The target is a bacterial hexapeptide repeat-containing transferase, or possibly one domain of it. The site lies toward its C-terminal end, where strands and loops adjoin a helix. The binder is a 121-residue nanobody, numbered sequentially along its chain. Every structure and binding outcome described here is a computational prediction rather than a measurement.

Target sequence: MIKEFLDKKPMIHEGTFIAENSTIVGDVEIGKDSSIWFGAVIRGDENSIKIGEGSNVQDNSIIHVDEHKVTIGNFVTVGHGAILHGCDIEDEVLIGMGATVLSGAKIGKNTIIGAGALVKENANIPEGVLCVGIPAKVVRILNQEERNGLKEHSIEYIKLSKKYK

Starting nanobody: QVQLQESGGGLVQAGGSLRLSCAASGTILSAASNGWYRQAPGKEREFVAAIFRNGQTAYADSVKGRFTISRDNAKNTVYLQMNSLKPEDTAVYYCAVTLRDENDGITNEYWGQGTQVTVSS

The predicted pose of the binder on its target:
């Protein structure tokens, strides 16, 4: 379902995959080759949400705003059941399934947030790291294989999404 | 071509201090993520400390409060100050740098040859 709210309508690039039971409301922009999967909810009613190119928002994930907008860069993977609220996610980030990222948080590019992790309000996660736990903390630098695999993973989701069209 | 040269290792008594240096050529360390790793005989290489482009640092729990990573951008060198050394800190210490090649967008990591640290009881 794609819905306007207070004269703000979602701007979705032609050819993006939007699952039929997903919900997209209000001030939302979704870039080329991105995909929104089954049961995902993206609600830009109090502020804006921008999703870059080649990014995927997987099944049952929730993206909402407050006085902080949400920005999600290019080739980002938002894992199943993740919750993003008022945060800034840079390019080539993997948000693990079931992770929560709270308002004002900024996640540097080429970073992995572990499954089930809680990224606290206003956290500033540096680029190129593995961050895990509740609360999430940096546990190491990602190796070369992990870093290069982040974009490759999102590209595989692009290919998969095209099969659903 | 990126090259990393570690120095400052050696033999030290427990409770002592050492300062490791990693001088870089062929890259600018302030534009990369810089880390120290160590490997004891018969063990896997483990993370010790990192300093990131924005100046933030991270430490393994086993070294927190004892080790300090820093970077001198003018000398293009990363340091590891190691205080209150213990015999279990005995290892070969490696400097590592990870950076993204702007031409192909691929992340590469580069390693030094290692420097031996031996802490005697």
């Amino acid at each position: 379902m794609i819905k306007e709210f207070l004269d703000k309508k979602p701007m979705i690039h032609e050819g993006t995959f939007i699952a039929e039971n997903s919900t997209i409301v209000g001030d939302v922009e979704i870039g080329k080759d991105s995909s929104i999967w089954f049961g995902a909810v993206i609600r830009g009613d109090e502020n804006s949400i921008k999703i870059g190119e080649g990014s995927n928002v997987q099944d049952n994930s929730i993206i909402h705003v407050d006085e902080h907008k949400v920005t999600i860069g290019n080739f980002v993977t938002v894992g199943h059941g993740a919750i993003l609220h008022g945060c800034d996610i840079e390019d080539e980030v993997l948000i693990g399934m079931g992770a929560t990222v709270l308002s004002g948080a900024k996640i540097g590019k080429n970073t992995i947030i572990g499954a089930g992790a809680l990224v606290k309000e206003n956290a500033n996660i540096p680029e190129g790291v593995l961050c895990v736990g509740i609360p999430a903390k940096v546990v190491r630098i990602l190796n070369q294989e992990e870093r290069n695999g982040l974009k490759e993973h999102s590209i595989e989701y692009i290919k998969l999404s095209k099969k659903y069209k | 071509q990126v090259q990393l040269q570690e120095s400052g290792g050696g033999l030290v008594q427990a409770g002592g201090s050492l300062r490791l240096s990693c001088a870089a050529s062929g890259t600018i360390l302030s534009a990369a993520s810089n880390g120290w790793y160590r490997q004891a005989p018969g063990k896997e290489r483990e993370f010790v400390a990192a300093i990131f482009r924005n100046g933030q640092t991270a430490y393994a729990d086993s070294v927190k409060g004892r080790f300090t990573i820093s970077r001198d951008n003018a000398k293009n060198t990363v340091y590891l100050q190691m205080n209150s050394l213990k015999p279990e800190d005995t290892a070969v210490y490696y400097c590592a740098v990870t950076l993204r090649d702007e031409n192909d967008g691929i992340t590469n990591e580069y390693w030094g040859q290692g420097t031996q640290v031996t802490v005697s009881s």

Mutations are all in the nanobody, and each design is built on and compared with the template, the best sequence up to that point.

## Design 1

Ala50→Ile/Phe52→Gly enlarges one CDR2 side chain and removes another. Neither has assignable contacts, because the starting nanobody cannot be placed reliably on the target. The pair weakens predicted affinity and is dropped. The variant's placement is also uncertain, so contacts offer no explanation.

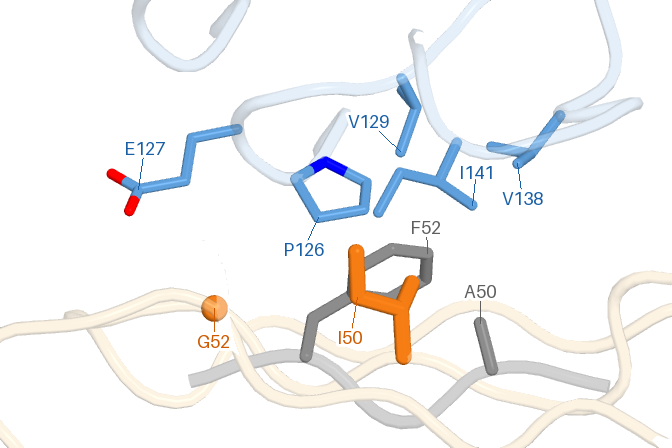
Ala50→Ile/Phe52→Gly with target Pro126, Glu127, Val129, Val138 and Ile141; old side chains are gray, new ones orange and target residues blue. These views use one predicted model apiece and draw its polar contacts as dashes; some don't hold up in repeat predictions, and the text doesn't count them.

## Design 2

Arg100→Val replaces a long, positive CDR3 side chain, whose contacts are likewise undefined, with a small hydrophobic one. The variant is predicted to bind more strongly and becomes the template. A defined pose emerges, with Val100 grazing target Arg147. Removing a positive charge from beside that arginine plausibly relieves repulsion.

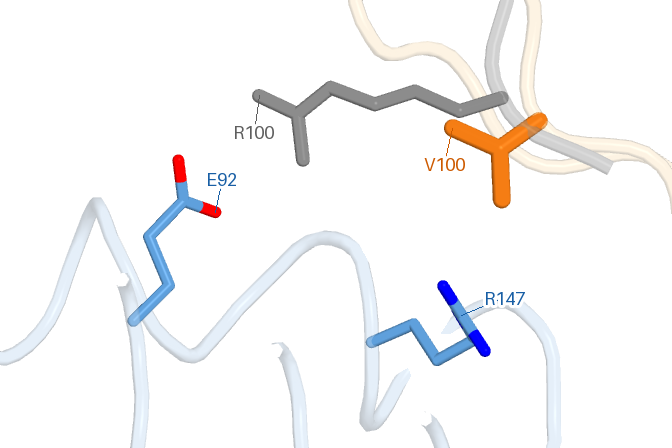
Arg100→Val with target Glu92 and Arg147.

## Design 3

Gly35→Pro/Phe52→Leu alters a CDR1 glycine that brushes target Ile141 and a CDR2 ring that rests on target Pro126, Val129 and Ile141. Computationally, this binder compares very unfavorably with the template, which is kept. No reliable pose remains. Leucine may cover the hydrophobic patch less fully, or proline may distort the backbone; the two effects cannot be separated.

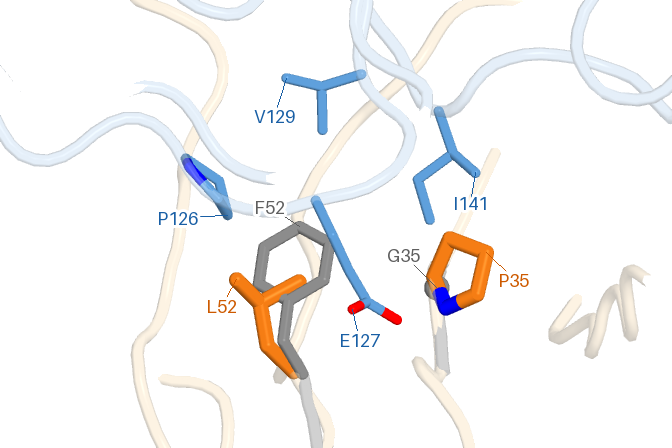
Gly35→Pro/Phe52→Leu laid onto the template's pose, with target Pro126, Glu127, Val129 and Ile141.

## Design 4

Ile106→Asn makes a hydrophobic CDR3 residue polar where it lightly contacts target Asn148. The model estimates that binding diminishes sharply, and isoleucine stays. The variant has no dependable placement. One marginal contact hardly explains so large a loss, though isoleucine may also help shape the loop.

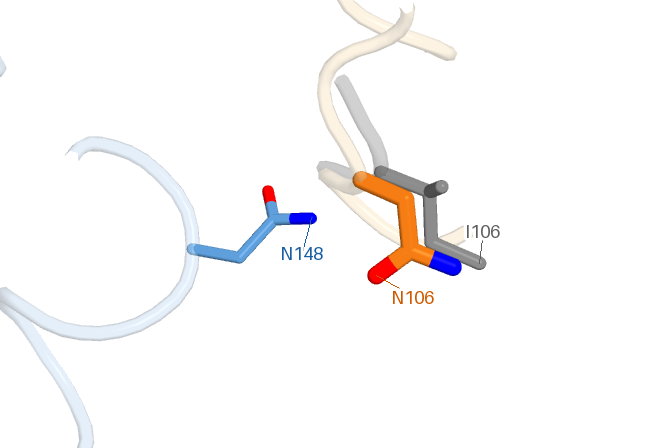
Ile106→Asn laid onto the template's pose, with target Asn148.

## Design 5

Ala50→Val/Phe52→Pro changes two CDR2 residues that lie against target Ile141, with Phe52 also covering Pro126 and Val129. Predicted affinity falls steeply, and the template stands. The pose again becomes uncertain. A small side chain beside a broad ring seems to suit this hydrophobic surface, although neither mutation is tested alone.

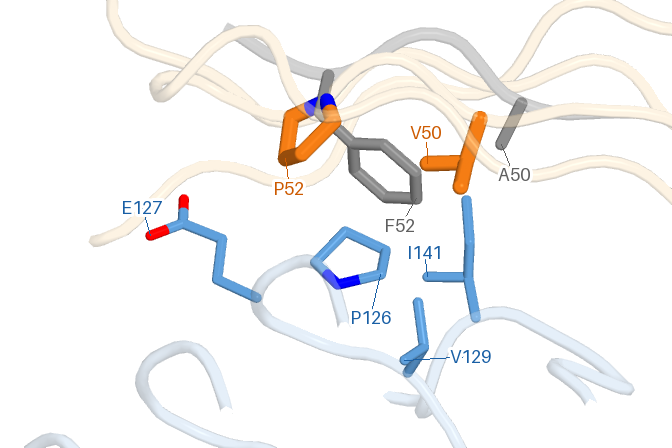
Ala50→Val/Phe52→Pro with target Pro126, Glu127, Val129 and Ile141.

## Design 6

Gly105→Arg/Glu109→Asp lengthens one CDR3 residue and shortens another. Gly105 skims target Asn148, while Glu109 lies against target Asn143 and Gln144 and hydrogen-bonds to the Gln144 backbone. The pair greatly improves predicted affinity, and this design becomes the template.

Arg105 forms a salt bridge with target Glu92 and leans on Asn148, despite the like charge of target Lys151 nearby. Asp109 keeps only faint contact with Asn143 and Gln144. Elsewhere in the binder, Val100 settles against target Arg147 and Asp104 against target Lys109, while Arg53 moves near Arg147. Binder Thr107 loses its contacts with Gln144 and Arg147, including a backbone hydrogen bond. The new salt bridge and the resettled loop probably both help, but the gain cannot be assigned to either mutation.

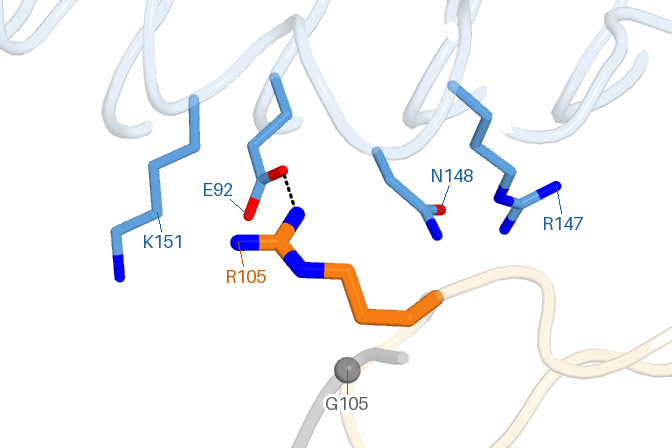
Gly105→Arg with target Glu92, Arg147, Asn148 and Lys151.

## Design 7

Gly35→Ile adds a branched hydrophobic side chain in CDR1, where glycine just reaches target Ile141. The variant is expected to bind less strongly than the template and is set aside. The nanobody adopts a different pose, with Ile35 only grazing target Val138. The original arrangement may lack room for the added bulk.

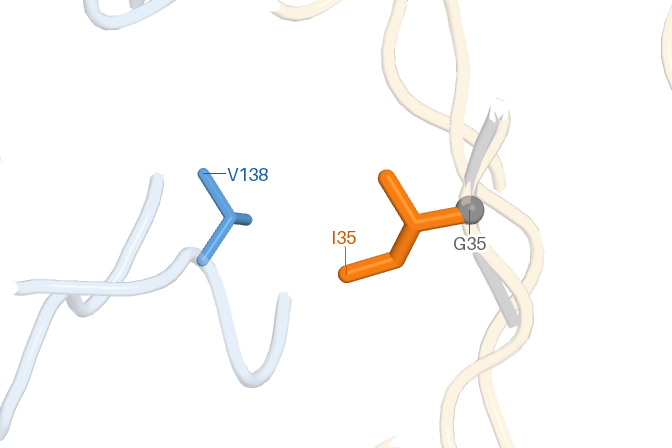
Gly35→Ile with target Val138, the template laid onto the new pose.

## Design 8

Gly35→Leu replaces the same glycine, at the edge of target Ile141, with a side chain that branches farther from the backbone. In the computation, this binder compares unfavorably with the template, so glycine is retained. The pose shifts here too, leaving Leu35 in slight contact with target Val138. The shared result suggests that size matters more than branch position.

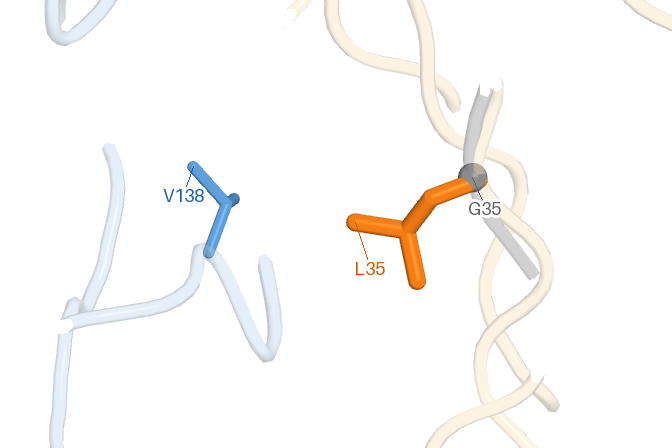
Gly35→Leu with target Val138, the template laid onto the new pose.

## Design 9

Gln56→Asp/Asp104→Glu alters CDR2 and CDR3 together. Gln56 rests on target Pro126 and hydrogen-bonds to the backbone of target Asn124. Asp104 forms salt bridges with target Lys109 and Arg147, bonds to Arg147 through its own backbone, and sits near the like charge of target Glu127. The model estimates diminished binding, and the pair is not adopted.

In a changed pose, Asp56 meets target Ile141, while Glu104 contacts target Leu130 and pairs with Arg140. Aspartate lacks glutamine's side-chain hydrogen-bond donor, and glutamate carries its charge farther out, so either could unsettle the original arrangement.

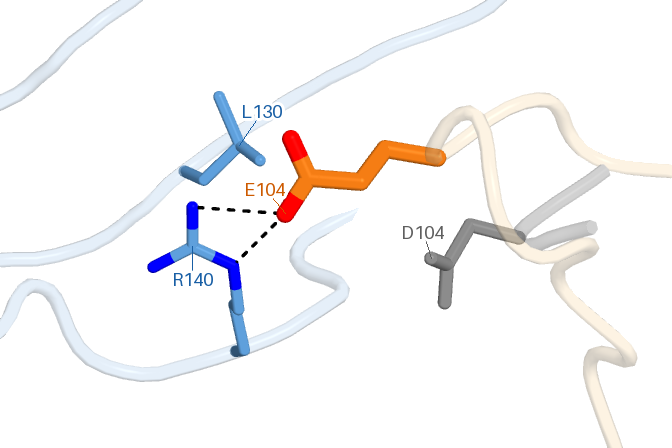
Asp104→Glu with target Leu130 and Arg140, the template laid onto the new pose.

## Design 10

Val100→Ala/Asp104→Ser trims the CDR3 residue lying against target Arg147 and neutralizes the one bridging Lys109 and Arg147. Computed affinity drops far below that of the template, which is kept. The complex is no longer well defined. Both mutations remove support for Arg147, a likely reason for the loss.

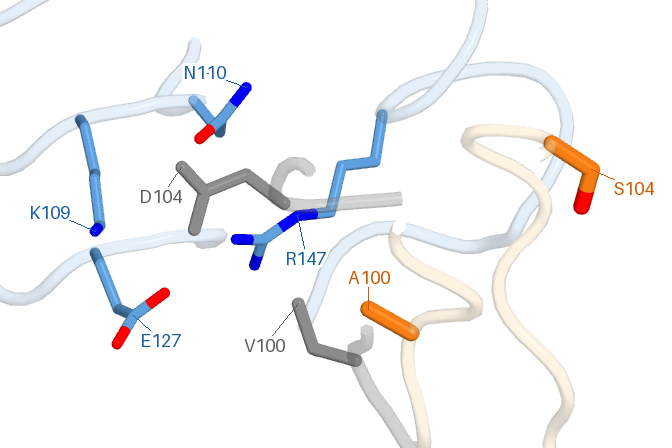
Val100→Ala/Asp104→Ser laid onto the template's pose, with target Lys109, Asn110, Glu127 and Arg147.

## Design 11

Gly35→Met/Ile106→Thr changes the glycine near target Ile141 and a CDR3 residue that now nestles against target Asn143, Gln144 and Arg147. The Ile106 backbone also hydrogen-bonds to Gln144 and Asn148. The pair severely weakens predicted affinity and is discarded. No trustworthy pose results. Bulk at 35 and polarity at 106 have each been unfavorable alone, so both may contribute.

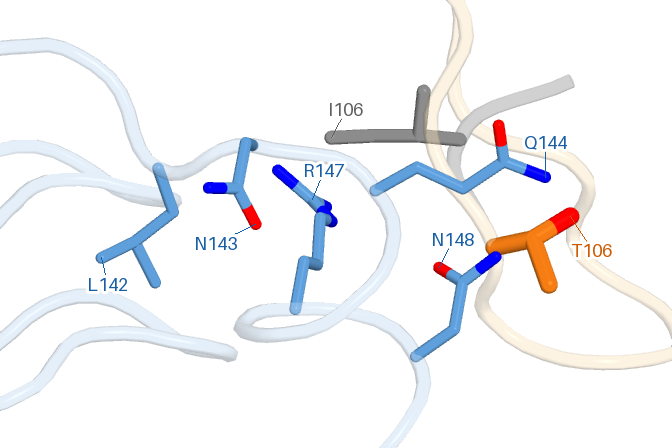
Ile106→Thr laid onto the template's pose, with target Leu142, Asn143, Gln144, Arg147 and Asn148.

## Design 12

Arg53→Phe/Asp104→Ala removes two charges. Arg53, in CDR2, pairs with target Glu127 while lying near the positive Lys109 and Arg147, which are the salt-bridge partners of binder Asp104. The variant is predicted to bind much less strongly, and the template is unchanged. Its placement is unresolved. Losing all three salt bridges probably outweighs any relief of like-charge repulsion.

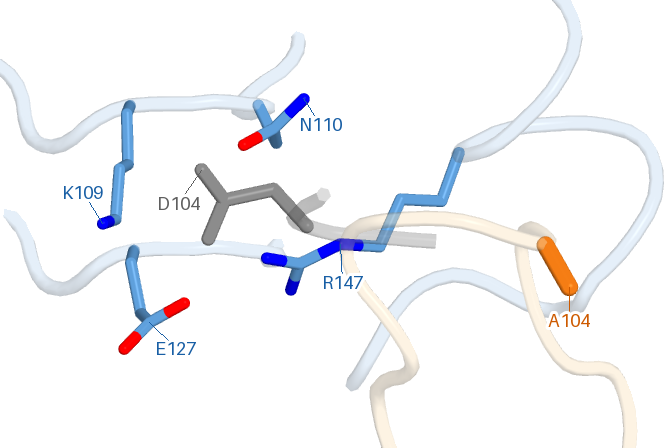
Asp104→Ala laid onto the template's pose, with target Lys109, Asn110, Glu127 and Arg147.

## Design 13

Arg53→Lys/Arg105→Leu replaces the CDR2 partner of target Glu127 and the CDR3 residue that pairs with target Glu92 and contacts Asn148. Computationally, this binder fares far worse than the template, so both arginines stay. It finds no convincing pose. Leucine cannot form a salt bridge, and lysine keeps the charge with different reach and geometry; either change may matter.

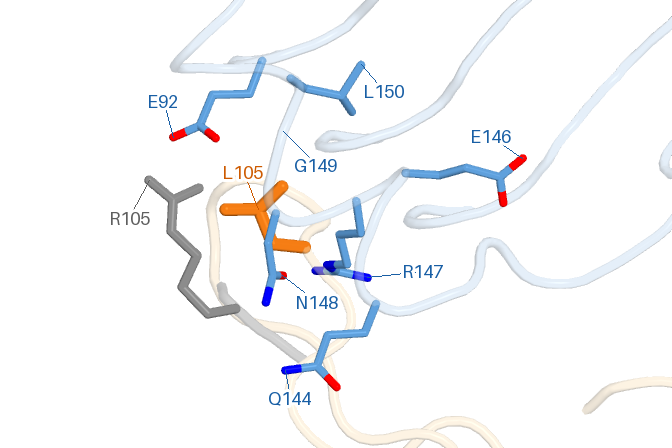
Arg105→Leu laid onto the template's pose, with target Glu92, Gln144, Glu146, Arg147, Asn148, Gly149 and Leu150.

## Design 14

Asp104→Thr puts a neutral, branched residue in place of the CDR3 carboxylate that engages target Lys109 and Arg147. The model estimates a large loss of binding, and aspartate is retained.

Thr104 makes no consistent target contact. Binder Glu102 pairs with Lys109 instead, and binder Thr107 returns to Gln144 and Arg147. Meanwhile, binder Thr98 loses target Ile141, Arg105 loses Asn148, and Arg53 moves away from Arg147. This single mutation shows the importance of Asp104, which appears to anchor the loop. Since the design containing glutamate also scores lower, length may count as well as charge.

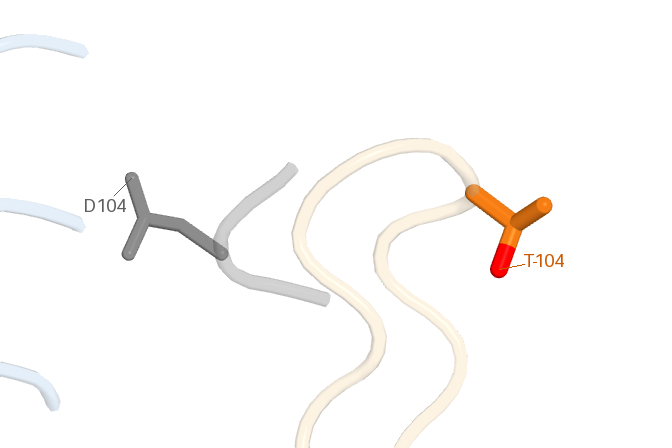
Asp104→Thr, the template laid onto the new pose, with no target residue close enough to be drawn.

## Design 15

Ala58→Val/Thr98→Asp enlarges a CDR2 residue resting on target Val138 and charges a CDR3 residue resting on target Ile141. Predicted affinity falls markedly, and the pair is not carried forward. The nanobody docks differently, with Val58 against target Pro126 and Val129 and Asp98 paired with target Lys137. A carboxylate beside Ile141, or crowding at Val138, could account for the move.

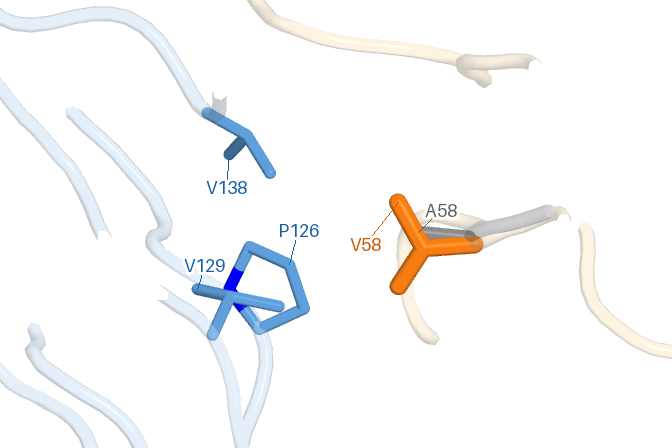
Ala58→Val with target Pro126, Val129 and Val138, the template laid onto the new pose.

## The final design and what the target favors

Design 6 is the best overall, carrying Arg100→Val/Gly105→Arg/Glu109→Asp. It is predicted to bind far more strongly than the starting nanobody, with a confidently modelled interface.

Final nanobody: QVQLQESGGGLVQAGGSLRLSCAASGTILSAASNGWYRQAPGKEREFVAAIFRNGQTAYADSVKGRFTISRDNAKNTVYLQMNSLKPEDTAVYYCAVTLVDENDRITNDYWGQGTQVTVSS

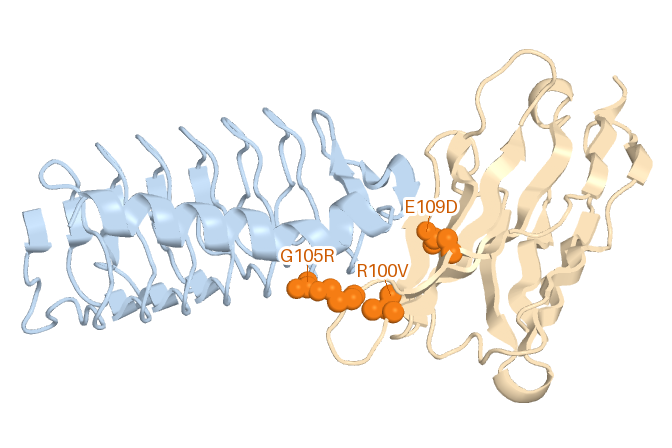
The whole final complex, with the target pale blue, the binder pale orange and side chains that differ from the start as orange spheres.

The predictions favor close, uncharged coverage of the target's hydrophobic patch. Binder Phe52 spans Pro126, Val129 and Ile141, while the small Ala50 and Thr98 meet Ile141 and Ala58 meets Val138. Binder Gln56 borders the patch, hydrogen-bonding to the Asn124 backbone. These preferences come from paired mutations and are individually less certain. The framework also contributes, though it is never mutated: Phe47 lies along target Val138 to Arg140, Tyr37 contacts Arg140 and bonds to the Ile141 backbone, and Asp61 pairs with Lys137.

Around the helix, the predictions favor matched charges and hydrophobic support. The binder's Asp104 engages target Lys109 and Arg147, and its Arg53 and Arg105 reach Glu127 and Glu92. Val100 and Ile106 supply nonpolar surfaces against Arg147, with the Ile106 backbone bonding to Gln144 and Asn148. The clearest things to avoid in the binder, each supported by a single-mutation comparison, are bulk at 35, arginine at 100, a neutral replacement for Asp104 and a polar residue at 106.